Target sequence, a nuclear transport factor 2 family protein from Streptomyces: MGRNTETLQRFLALIESGAIEEALRLMDPEVVIHEAESLPYSGDFHGPEGFIRLAETVFGLATLSLSDVRLLEDGDTVISRSKAKFTARATGRVLETEVVELYTFRDARIIEIDAFYKDTHAVVEILRP

Starting sequence, an 83-residue minibinder: SEEEQAEIEALFAEREALLEEYAEAVEAGASFEAKFRIIAKILRIILKLEDMDLTEEQEEEFAELRETVRDALAELMAEQRQQ

Here is the predicted structure of the unmutated complex.
């Protein structure tokens, strides 16, 4: 198992357990997170502060849990494929879908997260008030 | 520097107000998202303090803040999983 894969596993475990402050320390200060343009939380989020803002926005709209996480390492990138379960806070409706995220590393820290959704339309619809 | 120390003191004061706001939100039975919004503000303060030259006394206060936030987040995220 490569070092970047181990770091990503730790990052994801920290997020899952609620240890967000510890997870932020695994990010490069110049990290950028790219979210799909159709989403209510679309755009580019810069730095660990940007990650906090993204988390605040997403958790304000839904609960989110990931399962069946599979990681593939290629050079400085670790690709995460997972099942994602969204529960919309406004309606209680549930969506189960799949997400692929590309985590790029520099000096054992995350510098880029690029998020791809199997069905961006479904996510938009489930988060509609 | 004097400017940095003034900024540190302001951040600790802001954090104190936010911790009170969080405690009030918990007592009032506020929603997950309302409580998380307060925590997010405190997380931003933590990020700023990490890059500053803290005195030994300030380091102890900062360590207590980090532990408090960690416990609060763990409890809040566990609350979400009950759904």
């Amino acid at each position: 198992m490569g070092r970047n894969t181990e770091t990503l596993q730790r990052f994801l475990a920290l997020i899952e357990s609620g240890a967000i402050e510890e997870a932020l320390r695994l990010m490069d200060p110049e990290v950028v997170i790219h979210e799909a343009e159709s989403l209510p939380y679309s755009g580019d989020f810069h730095g660990p502060e940007g990650f906090i803002r993204l988390a605040e926005t997403v958790f304000g709209l839904a609960t989110l849990s990931l399962s069946d996480v599979r990681l593939l390492e290629d050079g400085d990138t670790v690709i995460s494929r997972s099942k994602a379960k969204f529960t919309a806070r406004a309606t209680g409706r549930v969506l189960e879908t799949e997400v692929v995220e590309l985590y790029t590393f520099r000096d054992a820290r995350i510098i880029e997260i690029d998020a791809f959704y199997k069905d961006t339309h479904a996510v938009v619809e489930i988060l509609r008030p | 520097s004097e400017e940095e120390q003034a900024e540190i003191e302001a951040l600790f004061a802001e954090r104190e107000a936010l911790l009170e706001e969080y405690a009030e939100a918990v007592e009032a039975g506020a929603s997950f998202e309302a409580k998380f919004r307060i925590i997010a503000k405190i997380l931003r303060i933590i990020l700023k303090l990490e890059d500053m030259d803290l005195t030994e006394e300030q380091e102890e206060e900062f360590a207590e803040l980090r532990e408090t936030v960690r416990d609060a987040l763990a409890e809040l995220m566990a609350e979400q999983r009950q759904q």

The site on the target comprised two largely helical stretches, I15 to R25 and P48 to G60, along with T63 on a strand and R89 in a loop. It mixed hydrophobic side chains (I20, I52, F59) with acidic ones (E21, E22, E49, E56), and the binder met it with helices 2 and 3. All structures and binding outcomes here were computed, and none was measured. Each round modified the best design so far, called the baseline.

## Round 1: F36Y

Given F36Y in helix 2, the model expected diminished binding. The phenylalanine had rested against target I20, A55, E56 and F59. Tyrosine lost I20, and binder R44 lost target I52. The added hydroxyl was probably a poor match for this largely nonpolar patch.

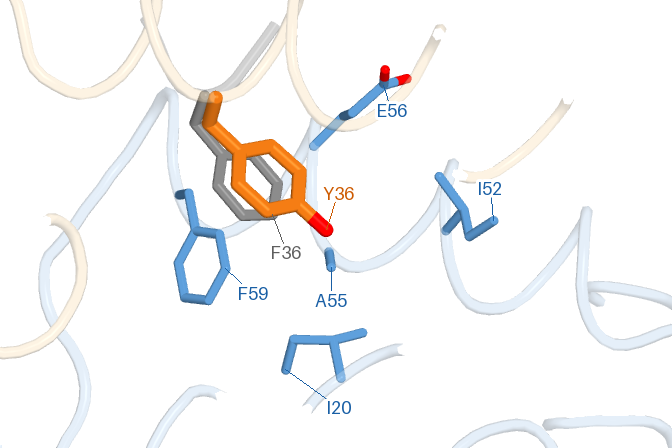
F36Y beside target I20, I52, A55, E56 and F59, with the old side chain gray, the new one orange and target residues blue. Here and below, any dashes link polar atoms that lie close in one sampled model; only those that persist from model to model count as bonds in the text.

## Round 2: E50R

E50R, applied to helix 2, yielded a binder predicted to be tighter. The glutamate had sat near the like charge of target E21, whereas arginine only grazed target L24 and R25. Relief of repulsion was the likely benefit, despite binder M77 losing target G18. E50R entered the baseline.

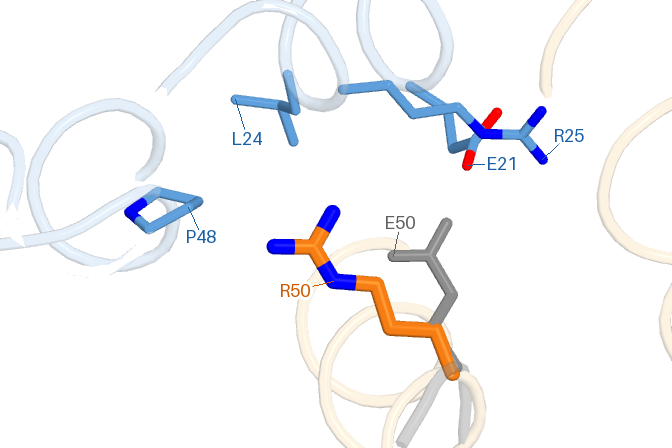
E50R with target E21, L24, R25 and P48.

## Round 3: F36T

When F36T was introduced into the baseline, predicted binding declined. Threonine gave up the ring's packing against target I20, A55 and F59 and scarcely reached E56. With tyrosine also disfavored, the position appeared to need a side chain both large and nonpolar.

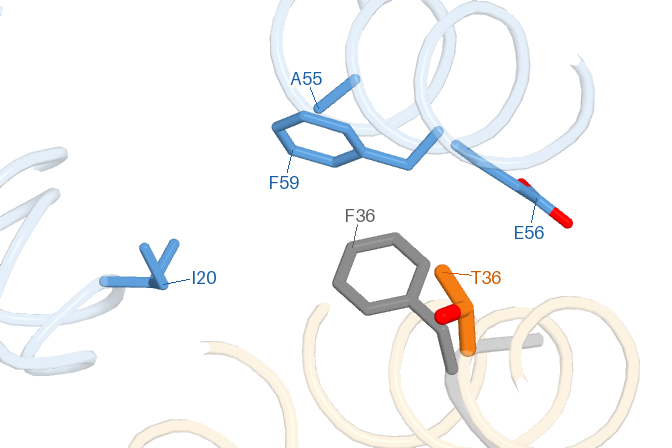
F36T with target I20, A55, E56 and F59.

## Round 4: L47M and Q83S

The variant carrying L47M and Q83S was predicted to lower affinity. In helix 2, methionine kept leucine's contact with target P48 but traded E49 and I52 for L24. At the binder's C-terminus, serine still brushed target T63 but lost a faint contact with R89. The altered helix packing seemed the likelier cause, though neither replacement was tested alone.

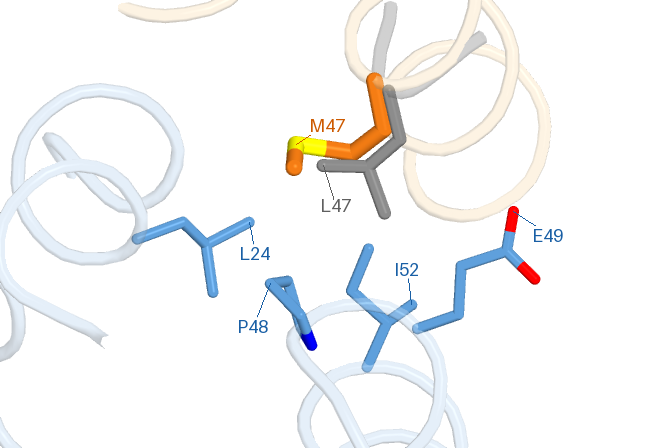
L47M with target L24, P48, E49 and I52.

## Round 5: R81A

Given R81A, the model expected unaltered binding. Near the end of helix 3, arginine had hydrogen-bonded to the backbone of target E16, while alanine made no lasting contact. That bond apparently contributed little, as is common for flexible side chains at an interface's edge. The baseline kept R81.

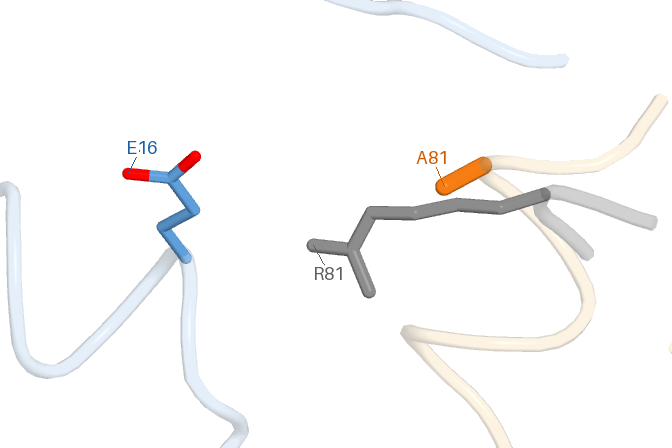
R81A with target E16.

## Round 6: L43A

Applying L43A to helix 2 yielded a looser binder in the model. Leucine had bridged both helical stretches of the target, touching I20, E21 and I52. Alanine hardly reached I52, and binder F36 also lost target I20, suggesting that leucine's bulk supported the neighboring packing as well as its own.

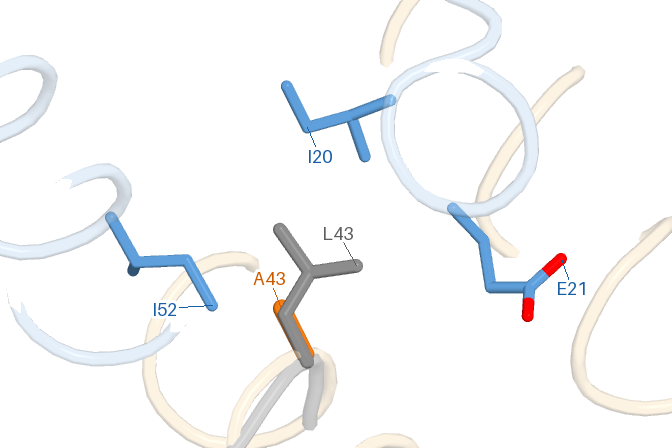
L43A with target I20, E21 and I52.

## Round 7: M77F

When M77F was introduced into helix 3, computed binding improved. Methionine had leaned on target F59, and phenylalanine covered G18 as well. A flat ring plausibly suited the backbone left accessible by glycine and the aromatic residue beside it. Binder R70 also shifted its packing from target A19 to E22. M77F was carried forward.

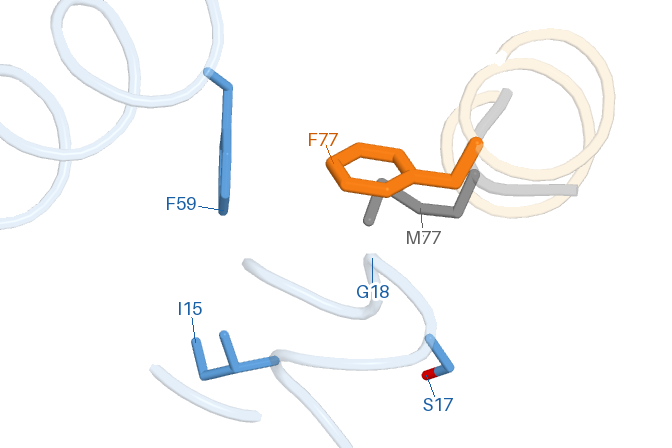
M77F with target I15, S17, G18 and F59.

## Round 8: Q80Y

Variant Q80Y was predicted to preserve affinity. In helix 3, glutamine had touched target T63 and hydrogen-bonded to R89. Tyrosine kept T63, added F59 and bonded instead to the backbone of target L64. Binder F32 lost target R89 and binder L73 lost target G18, so gains and losses may have cancelled. Q80 stayed.

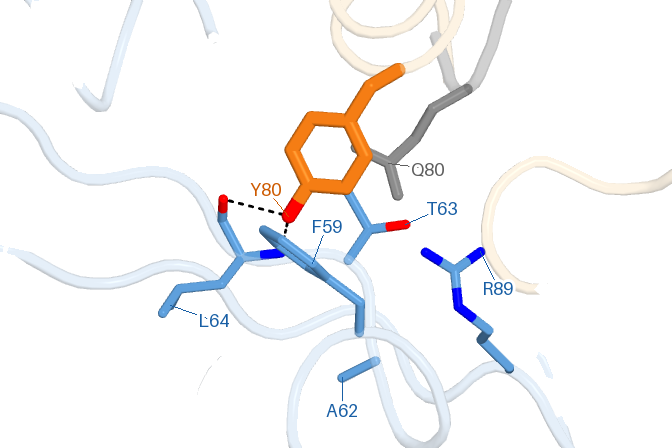
Q80Y with target F59, A62, T63, L64 and R89.

## Round 9: A74S

With A74S, the model expected essentially unchanged binding. Both small side chains in helix 3 merely skimmed target S17, and the new hydroxyl found no steady partner. The replacement was not kept.

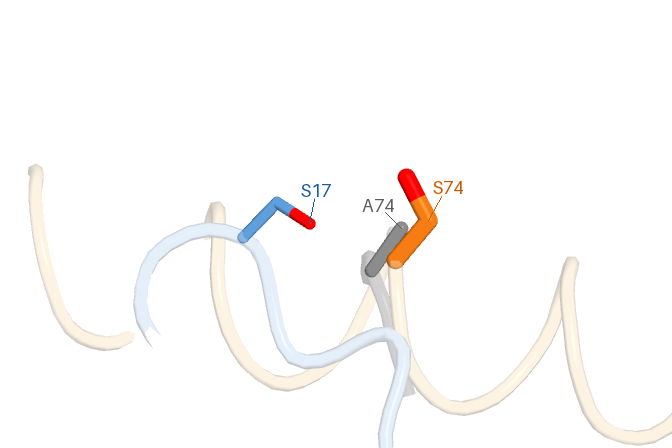
A74S with target S17.

## Round 10: E24A

E24A, applied to helix 1, yielded a binder predicted to match the baseline. Neither residue engaged the target consistently. Binder E33 lost target R89 and binder L73 lost target G18, at no evident cost. The baseline retained E24.

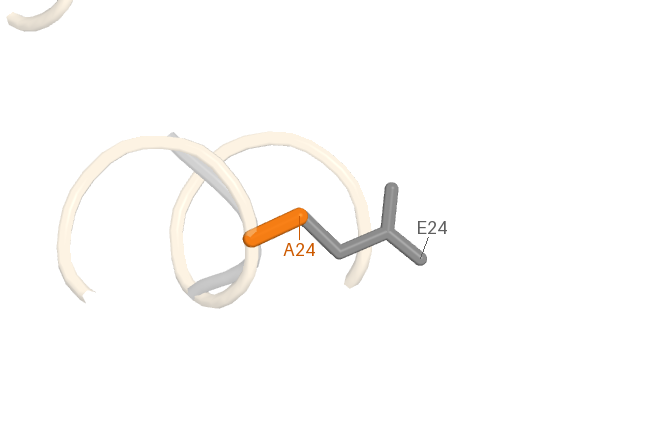
E24A, with no target residue close enough to be drawn.

## Round 11: E14K and E33P

When E14K and E33P were introduced together, predicted binding improved. Position 14 in helix 1 had no stable target contact in either form. In helix 2, proline lay against target G60 and R89 as glutamate had, while binder L73 lost target G18.

These contacts did not explain the gain. Proline may have steadied the beginning of its helix, or a less negative binder may have suited the acidic site. Neither replacement could be credited alone, and both joined the baseline.

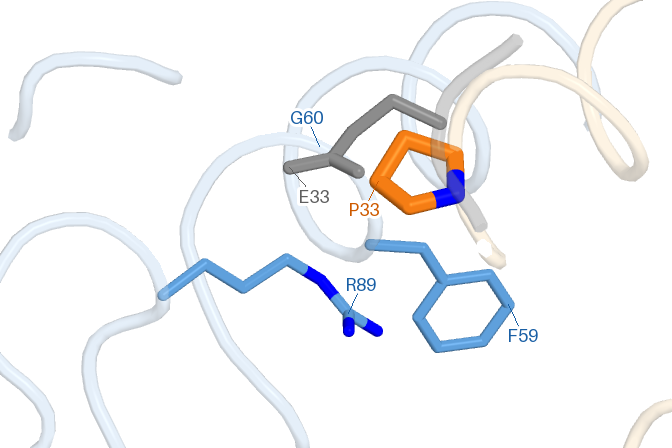
E33P with target F59, G60 and R89.

## Round 12: F77K

Given F77K, the model expected weaker binding. The ring had covered target S17, G18 and F59, whereas lysine turned to target E16, touching it and hydrogen-bonding to its backbone. Binder R81 gained a salt bridge to that glutamate and binder F36 regained target I20, but these apparently could not replace the aromatic packing.

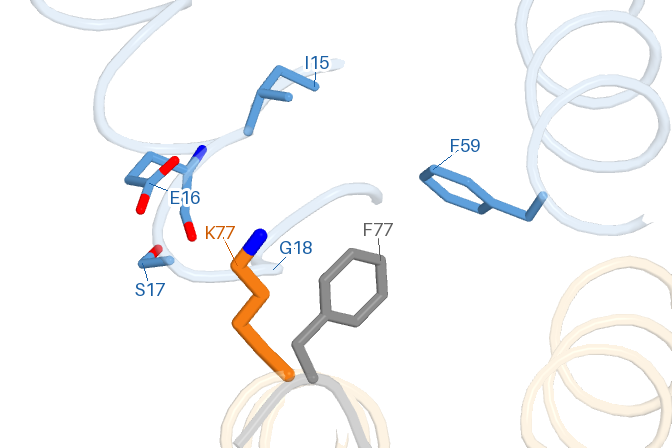
F77K with target I15, E16, S17, G18 and F59.

## Round 13: R44K

Applied to helix 2, R44K gave a binder modelled as equivalent to the baseline. Lysine kept target I52 and added E49, but lacked arginine's salt bridge to target E56, which binder A40 also stopped touching. The bridge seemed dispensable, at least with a long cationic side chain still present. R44 remained.

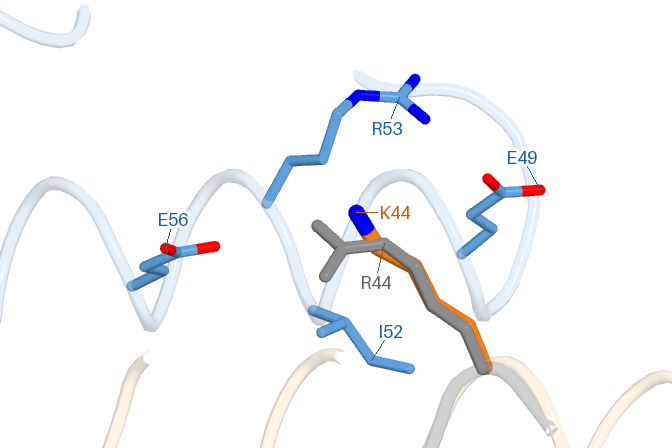
R44K with target E49, I52, R53 and E56.

## Round 14: P33W

Variant P33W was computed to be affinity-lowering. Tryptophan kept target G60 and exchanged R89 for E56 and F59, while binder F36 and F77 both gained target I20. The wider contact did not account for the decline, which might have reflected awkward bulk or the loss of proline's rigidity.

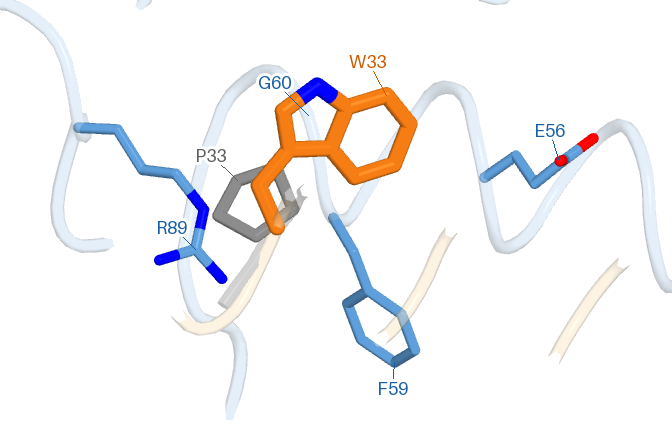
P33W with target E56, F59, G60 and R89.

## Round 15: L73Y

Given L73Y in helix 3, the model expected greatly diminished binding. Tyrosine retained leucine's contact with target I20 and added G18, but binder L43 lost target E21 and I52. Binder R70 moved from target E22 to A19, and binder L47 picked up target L24. The larger ring probably disturbed the seating of both helices.

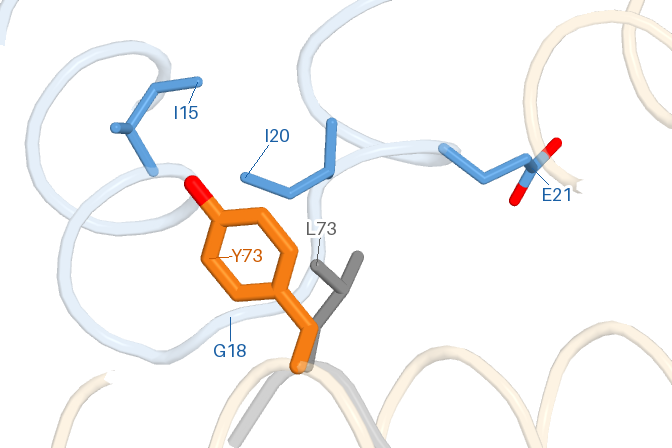
L73Y with target I15, G18, I20 and E21.

## Round 16: A40I and Q80L

Together, A40I and Q80L yielded a binder predicted to be far looser. In helix 2, isoleucine added target I52 to alanine's contact with E56, while binder L43 and R44 both lost I52, which suggested crowding. Leucine at 80 forfeited the hydrogen bond to target R89 and only grazed T63. Binder F36 and L73 gained target I20 and G18, respectively, but the pair still fell well short, and the cost could not be assigned to either replacement.

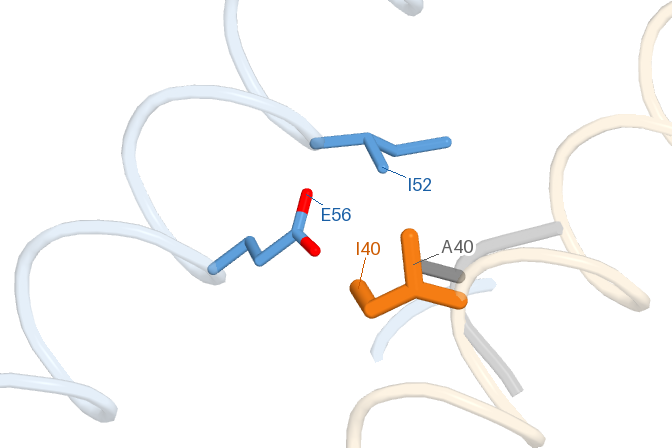
A40I with target I52 and E56.

## Round 17: R50F

When R50F was introduced, predicted binding held steady. Where arginine had brushed target L24 and R25, phenylalanine settled against E21 and R25. Binder L43 lost target I52, binder I46 lost target E21, and binder R81 regained its bond to the target E16 backbone. That a neutral ring served equally well suggested the earlier gain came from removing glutamate. R50 stayed.

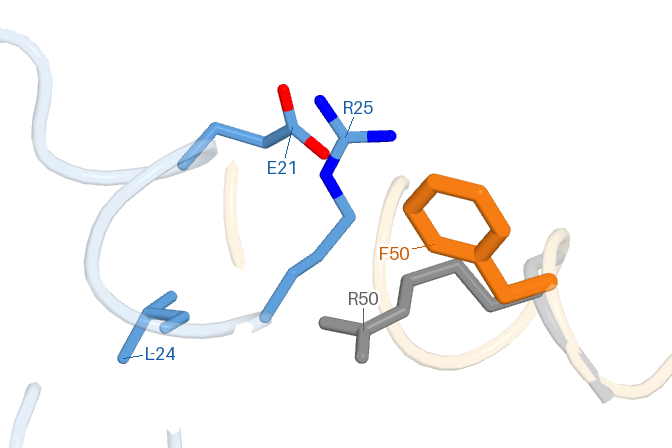
R50F with target E21, L24 and R25.

## Round 18: F77M

The reversion F77M was predicted to lower affinity. Methionine held target F59 but gave up S17 and G18, although binder F36 gained target I20 and binder L73 gained target G18. This again pointed to the value of a broad ring at position 77, and F77 was retained.

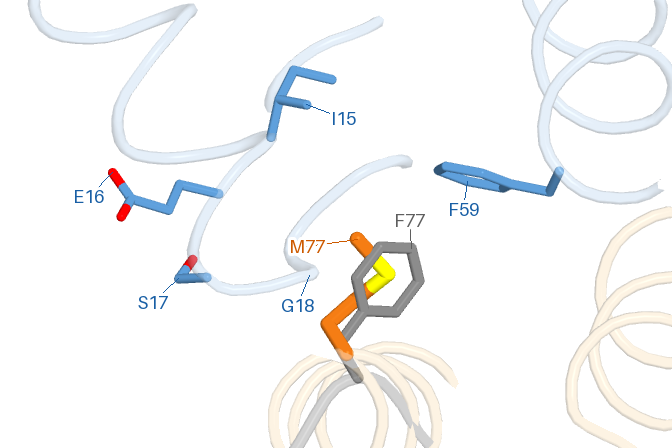
F77M with target I15, E16, S17, G18 and F59.

## The resulting design

The best design carried E14K, E33P, E50R and M77F. It was predicted to bind far better than the start, and its interface was modelled with confidence.

Final sequence: SEEEQAEIEALFAKREALLEEYAEAVEAGASFPAKFRIIAKILRIILKLRDMDLTEEQEEEFAELRETVRDALAELFAEQRQQ

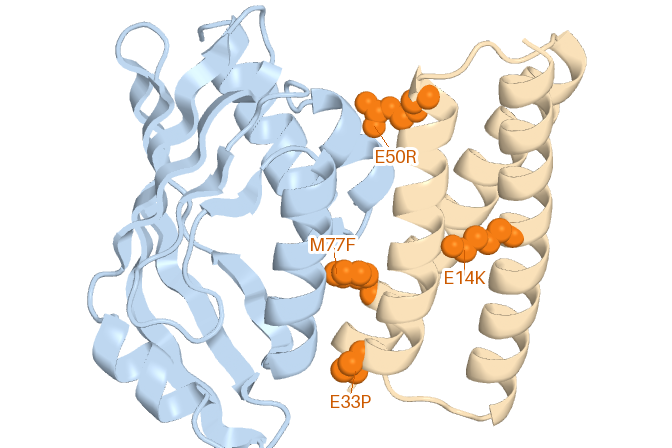
The whole final complex, with the target pale blue, the binder pale orange and side chains that differ from the start as orange spheres.

## What the target favored

The predictions favored a hydrophobic binder face over target I20, I52 and F59, carried by F36 and L43 in helix 2 and L73 and F77 in helix 3. Phenylalanine beat every alternative tried at 36 and 77, while leucine beat alanine at 43 and, by a wide margin, tyrosine at 73. Paired replacements gave less certain support for leucine at 47, a small residue at 40 and a hydrogen-bonding side chain at 80.

Around that face, the model preferred a nonacidic residue at binder position 50, near target E21, and proline at 33 in combination with lysine at 14. It tolerated lysine at 44, serine at 74, tyrosine at 80 and alanine at 24 or 81. The changes to avoid, on these predictions, were shrinking the central hydrophobic residues, making them polar, and adding bulk that gained contacts while displacing binder L43 from the target.